Interviewer: An isoleucine on one of the target's loops sits against both chains of our antibody Fv. The target is a cupin domain-containing protein from Clostridia: MYQTIVKKIDDEKWVKNPIHREVYLNTLLDENENQNVIVRLAKILPGGEILPHTHKNQETFYFLEGEGSVLINGERKRVKKGELVNAPAGCEHGILNDTSEEILLYCVFSPIQ

The starting Fv is: VH: EVQLVESGGGLVQPGGSLRLSCAASGFTLSYYAMSWVRQAPGKGLEWVSVIYQLGSTDYADSVKGRFTISRHNSKNTLYLQMNSLRAEDTAVYYCARLLIGFDVWGQGTTVTVSS VL: DIVMTQSPSFLSASVGDRVTITCRASQGNDFYVAWYQQKPGKAPKLLIYATDKLQSGVPSRFSGSGSGTEFTLTISSLQPEDFATYYCQQFSSELPWTFGQGTKLEIK

How do we read the results?

Designer: Structures and outcomes are all computed, with each effect judged by comparing predicted interfaces. Numbering runs sequentially along each chain. H: and L: mark the binder's heavy and light chains, and unprefixed residues, like that Ile19, are the target's.

Interviewer: What happens with H:Tyr31 to Glu, H:Tyr52 to His and H:Leu54 to His?

Designer: Predicted binding is far weaker, with no reliable pose. Originally, H:Tyr31 rests on Leu71 and Arg76, H:Tyr52 on Arg21, Glu49 and Leu51, and H:Leu54 on a patch including Leu96. Polar replacements probably suit these leucines poorly.

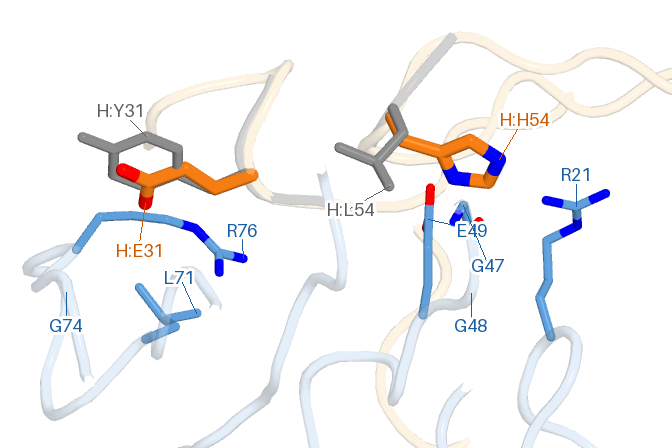
H:Leu54 to His and H:Tyr31 to Glu are overlaid on the earlier pose near Glu49, Leu71 and Arg76, with old side chains gray, new ones orange and target residues blue. These views use one predicted model apiece and draw its polar contacts as dashes; only those that persist from model to model count as bonds in the text.

Interviewer: And H:Tyr32 to Lys, H:Gly55 to Tyr and L:Phe31 to Met?

Designer: They are predicted to be strongly deleterious. The pose becomes uncertain. Lysine could complement Glu92, but gives up the ring that covers Pro52 while hydrogen-bonding to that glutamate. The other positions had little or no contact.

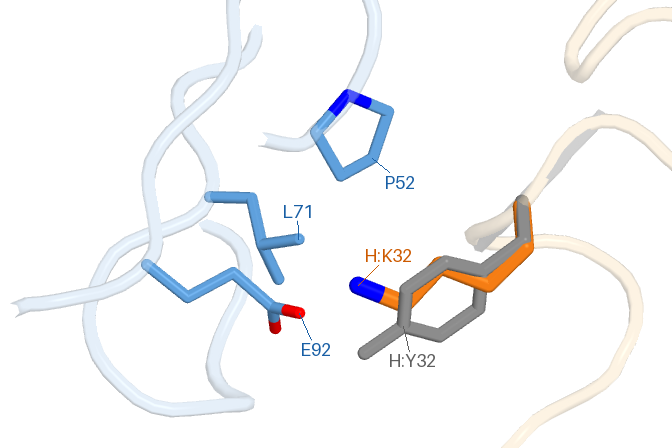
H:Tyr32 to Lys is overlaid on the earlier pose beside Pro52, Leu71 and Glu92.

Interviewer: What about H:Gln53 to Pro and H:Asp58 to Tyr, both in CDR-H2?

Designer: This is a much better predicted binder, and becomes the working design. Proline gives up glutamine's hydrogen bonds to Glu49 and Arg76 and simply leans on Glu49, which neighboring residues release. H:Tyr58 hydrogen-bonds to Arg21, where aspartate made no lasting contact, and H:Tyr31 gains Glu75. A stiffer loop, the longer reach or both may explain it.

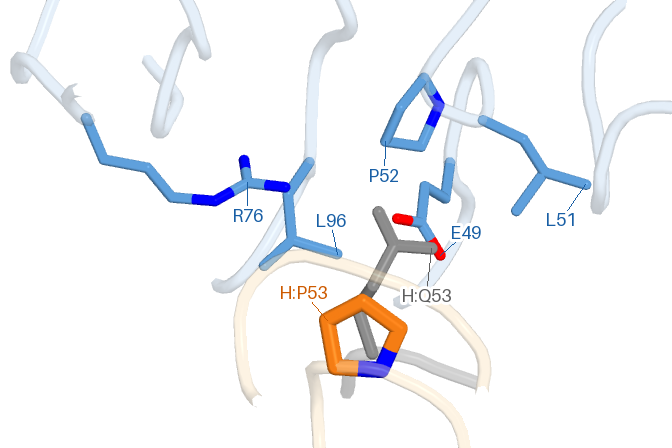
H:Gln53 to Pro is shown with Glu49, Arg76 and Leu96.

Interviewer: Next come H:Tyr31 to Ser, H:Tyr52 to Trp and L:Tyr32 to Trp.

Designer: The variant underperforms badly in silico, without a dependable pose. Serine probably cannot span the surface from Leu71 to Arg76, and the tryptophans may crowd Arg21 and Ile19, where the tyrosines fit.

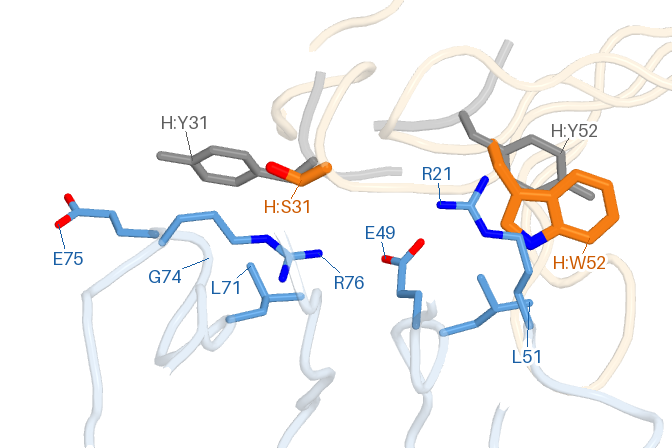
H:Tyr31 to Ser and H:Tyr52 to Trp appear with Arg21, Leu51, Leu71 and Arg76.

Interviewer: How do H:Ser56 to Pro and L:Ser92 to Thr fare?

Designer: Predicted binding is weaker. Position H:56 still only grazes Arg21, and L:92 still brushes Pro18 but leaves Ile19. New packing appears on Leu51 and Leu96, so the contacts don't explain the decline.

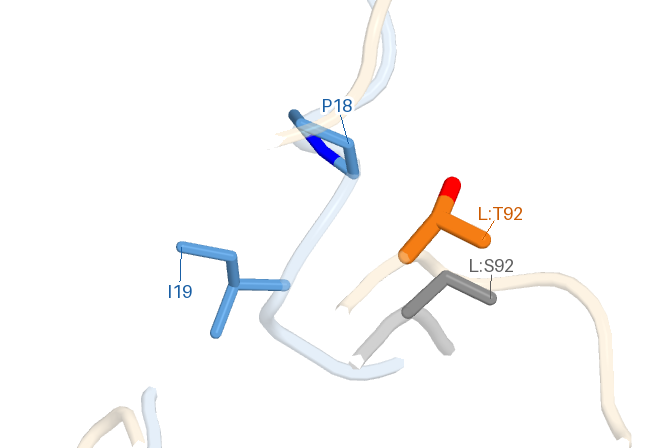
L:Ser92 to Thr is shown beside Pro18 and Ile19.

Interviewer: Then H:Tyr31 to Trp, L:Asp30 to Glu and L:Tyr32 to Gly?

Designer: That gives a far poorer predicted binder, which cannot be placed reliably. Glycine removes the side chain against Ile19, and tryptophan may be too broad beside Leu71. L:Asp30 only skimmed Pro18.

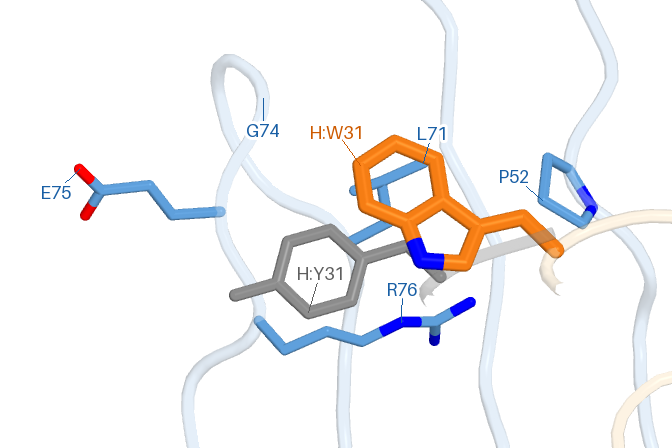
H:Tyr31 to Trp appears with Leu71, Glu75 and Arg76.

Interviewer: What of H:Tyr31 to Leu, H:Ser56 to Leu and L:Ser93 to Leu?

Designer: Together they are predicted to be highly deleterious. No convincing pose emerges. Leucine lacks the flat face of H:Tyr31, and extra bulk might crowd Arg21 or disturb the backbone hydrogen bond between L:Ser93 and Pro18.

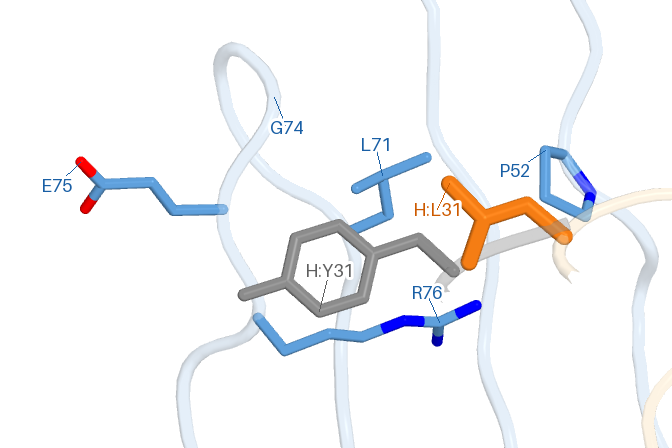
H:Tyr31 to Leu is shown near Leu71, Gly74 and Arg76.

Interviewer: And H:Tyr31 to Phe, H:Tyr52 to Phe and H:Leu99 to Val?

Designer: The design underperforms in silico. H:Phe31 keeps tyrosine's contacts, suggesting that the ring does the packing. But H:Phe52 loses Leu51, and H:Val99, in CDR-H3, no longer reaches Glu92. A new hydrogen bond from L:Tyr49 to the Thr54 backbone apparently doesn't compensate.

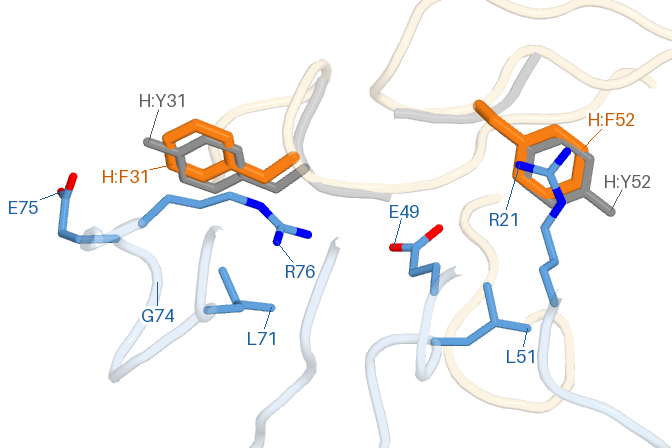
H:Tyr31 to Phe and H:Tyr52 to Phe appear with Arg21, Leu51, Leu71 and Arg76.

Interviewer: The next round has H:Tyr32 to Trp, H:Ser56 to Gly and L:Ser92 to Asn.

Designer: Predicted binding is much weaker, and the pose is unresolved. The serines were peripheral, so suspicion falls on H:Tyr32, which lies against Pro52 and Leu71. Tryptophan is larger and lacks the hydroxyl suited to Glu92.

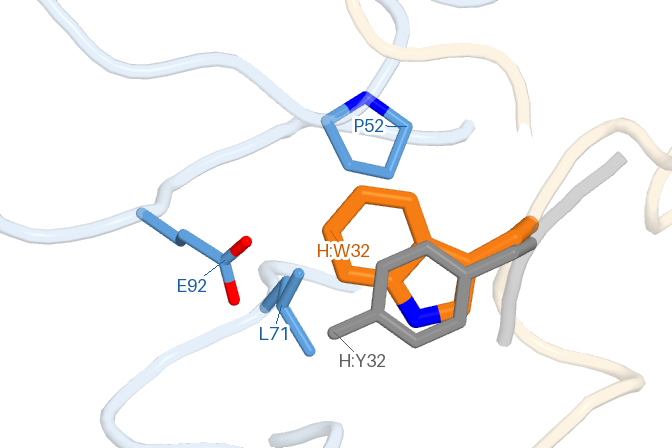
H:Tyr32 to Trp is shown with Pro52, Leu71 and Glu92.

Interviewer: What about H:Tyr32 to Gly with L:Phe91 to Leu?

Designer: The pair is predicted to be severely deleterious. Its placement is uncertain. Glycine offers Pro52 and Glu92 no side chain, while leucine replaces the CDR-L3 ring against Ile19. Either loss could matter.

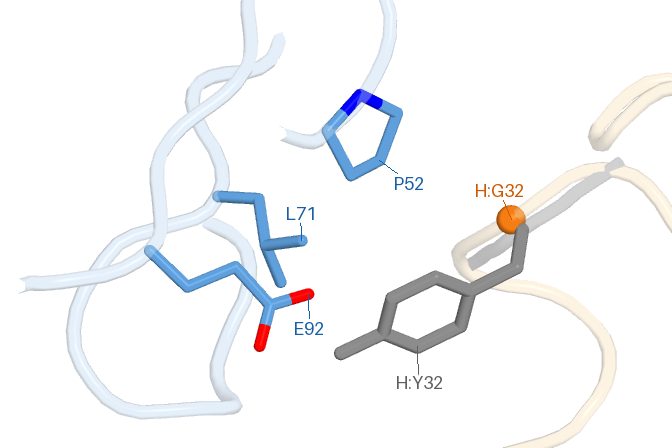
H:Tyr32 to Gly is overlaid on the earlier pose near Pro52, Leu71 and Glu92.

Interviewer: And H:Tyr31 to Asn, H:Tyr52 to Gln and L:Asp30 to Trp?

Designer: This is a much poorer predicted binder, with no trustworthy pose. The amides probably cannot replace rings lying on Leu71, Leu51 and the arginines, and tryptophan adds bulk near Pro18.

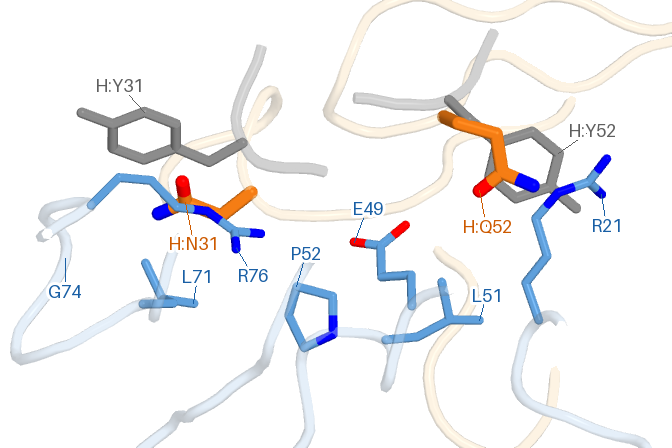
H:Tyr31 to Asn and H:Tyr52 to Gln appear with Arg21, Leu51, Leu71 and Arg76.

Interviewer: How about H:Leu54 to Ala and H:Leu99 to Ser?

Designer: The variant underperforms by a wide margin in silico, leaving the pose undefined. H:Leu54 covered Gly47, Leu96 and Asp98, while H:Leu99 met Pro52, His53 and Glu92. Shortening both may remove too much packing.

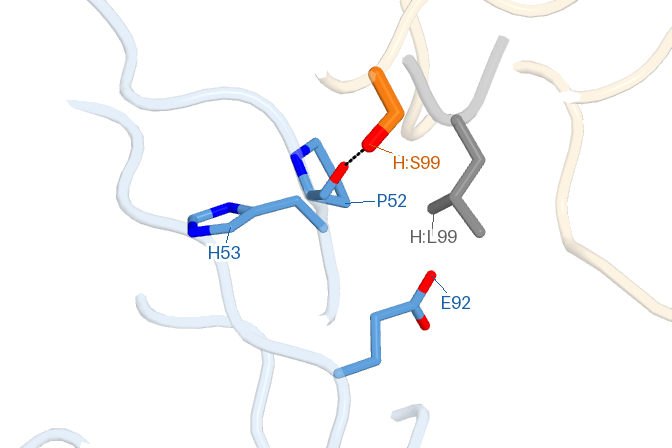
H:Leu99 to Ser is shown beside Pro52, His53 and Glu92.

Interviewer: Then H:Ser56 to Asp, H:Asp103 to Asn and L:Tyr32 to Glu?

Designer: These are predicted to be beneficial, and all join the working design. H:Asp56 forms a salt bridge with Arg21, which serine only grazed, a plausible source of the gain. L:Glu32 still rests on Ile19, so a ring seems optional there, and H:Asn103 stays off the target. L:Tyr49 and L:Ser93 gain hydrogen bonds to Thr54 and Lys16, while H:Tyr52 leaves Leu51 and H:Pro53 leaves Glu49.

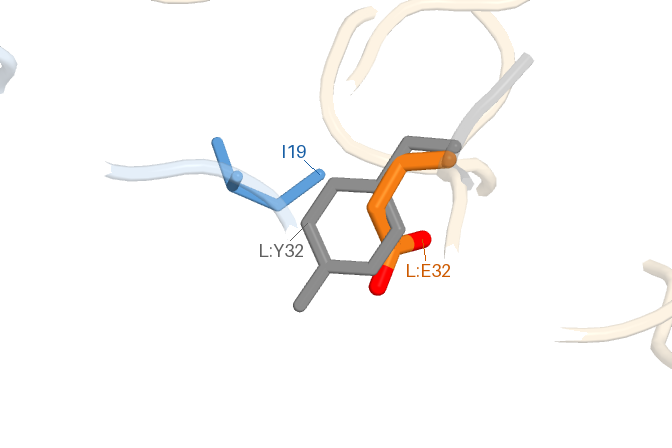
L:Tyr32 to Glu is shown against Ile19.

Interviewer: What follows from H:Asp56 to Ser, H:Tyr58 to Asp and H:Leu99 to Ser?

Designer: Predicted binding is weaker. Arg21 loses both its salt bridge and its tyrosine hydrogen bond, and the aspartate at H:58 doesn't engage it, so placement seems to matter as well as charge. H:Ser99 trades leucine's packing for a hydrogen bond to the Pro52 backbone. The Lys16 bond also goes.

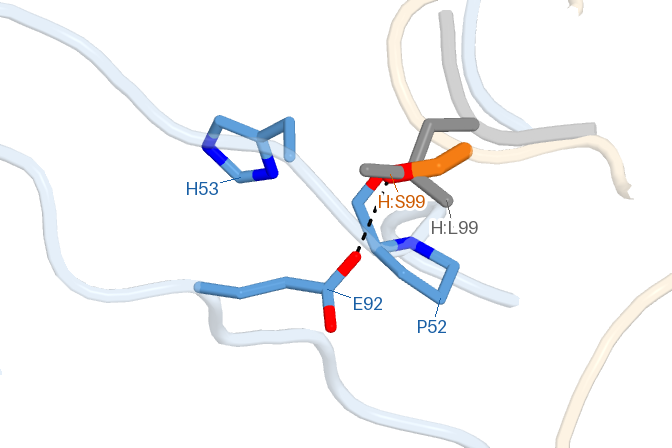
H:Leu99 to Ser appears with Pro52, His53 and Glu92.

Interviewer: And H:Leu99 to Gly, L:Lys53 to Asn and L:Leu95 to Pro?

Designer: This outperforms the working design in silico and replaces it. Glycine only brushes Leu51 and Pro52, and neither light-chain position touches the target steadily, before or after. However, H:Arg97 gains a salt bridge with Glu92, H:Ile100 reaches His20 and L:Ser93 meets Ile19, although H:Tyr58 and L:Ser93 each shed a hydrogen bond. Glycine may let CDR-H3 settle in a way valine and serine don't, but the light-chain mutations could contribute.

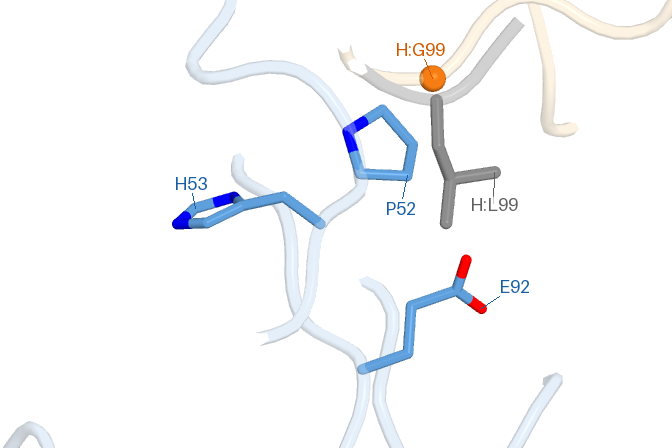
H:Leu99 to Gly is shown near Pro52, His53 and Glu92.

Interviewer: Which design is best overall?

Designer: That last one, a far better predicted binder than the start, with a confidently modelled interface. It carries H:Pro53, H:Asp56, H:Tyr58, H:Gly99, H:Asn103, L:Glu32, L:Asn53 and L:Pro95: VH: EVQLVESGGGLVQPGGSLRLSCAASGFTLSYYAMSWVRQAPGKGLEWVSVIYPLGDTYYADSVKGRFTISRHNSKNTLYLQMNSLRAEDTAVYYCARLGIGFNVWGQGTTVTVSS VL: DIVMTQSPSFLSASVGDRVTITCRASQGNDFEVAWYQQKPGKAPKLLIYATDNLQSGVPSRFSGSGSGTEFTLTISSLQPEDFATYYCQQFSSEPPWTFGQGTKLEIK

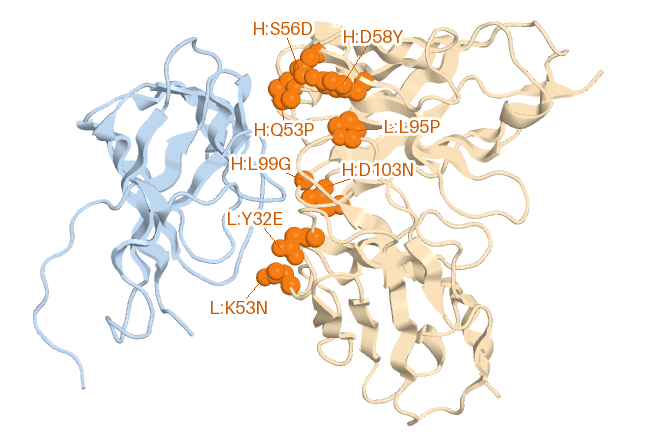
The final complex shows the target in pale blue, the binder in pale orange and the changed side chains as orange spheres.

Interviewer: So what does this target want?

Designer: The predictions favor tyrosines at H:31 over Leu71 and Arg76, at H:32 between Pro52 and Glu92, and at H:52 against Arg21. They favor nonpolar packing too, with H:Leu54 on Leu96, and H:Ile100 and L:Phe91 around Ile19, beside the L:Ser93 backbone bond to Pro18. Opposite charges complete the site: H:Asp56 and L:Glu94 pair with Arg21, though L:Glu94 also lies near the like-charged Glu22, and H:Arg97 pairs with Glu92. Proline at H:53 and glycine at H:99 may help shape the loops.

The predictions discourage shrinking H:Leu54 or making it polar, and replacing those three tyrosines, even with other aromatics. Since mutations always come in groups, each single-position preference remains an inference.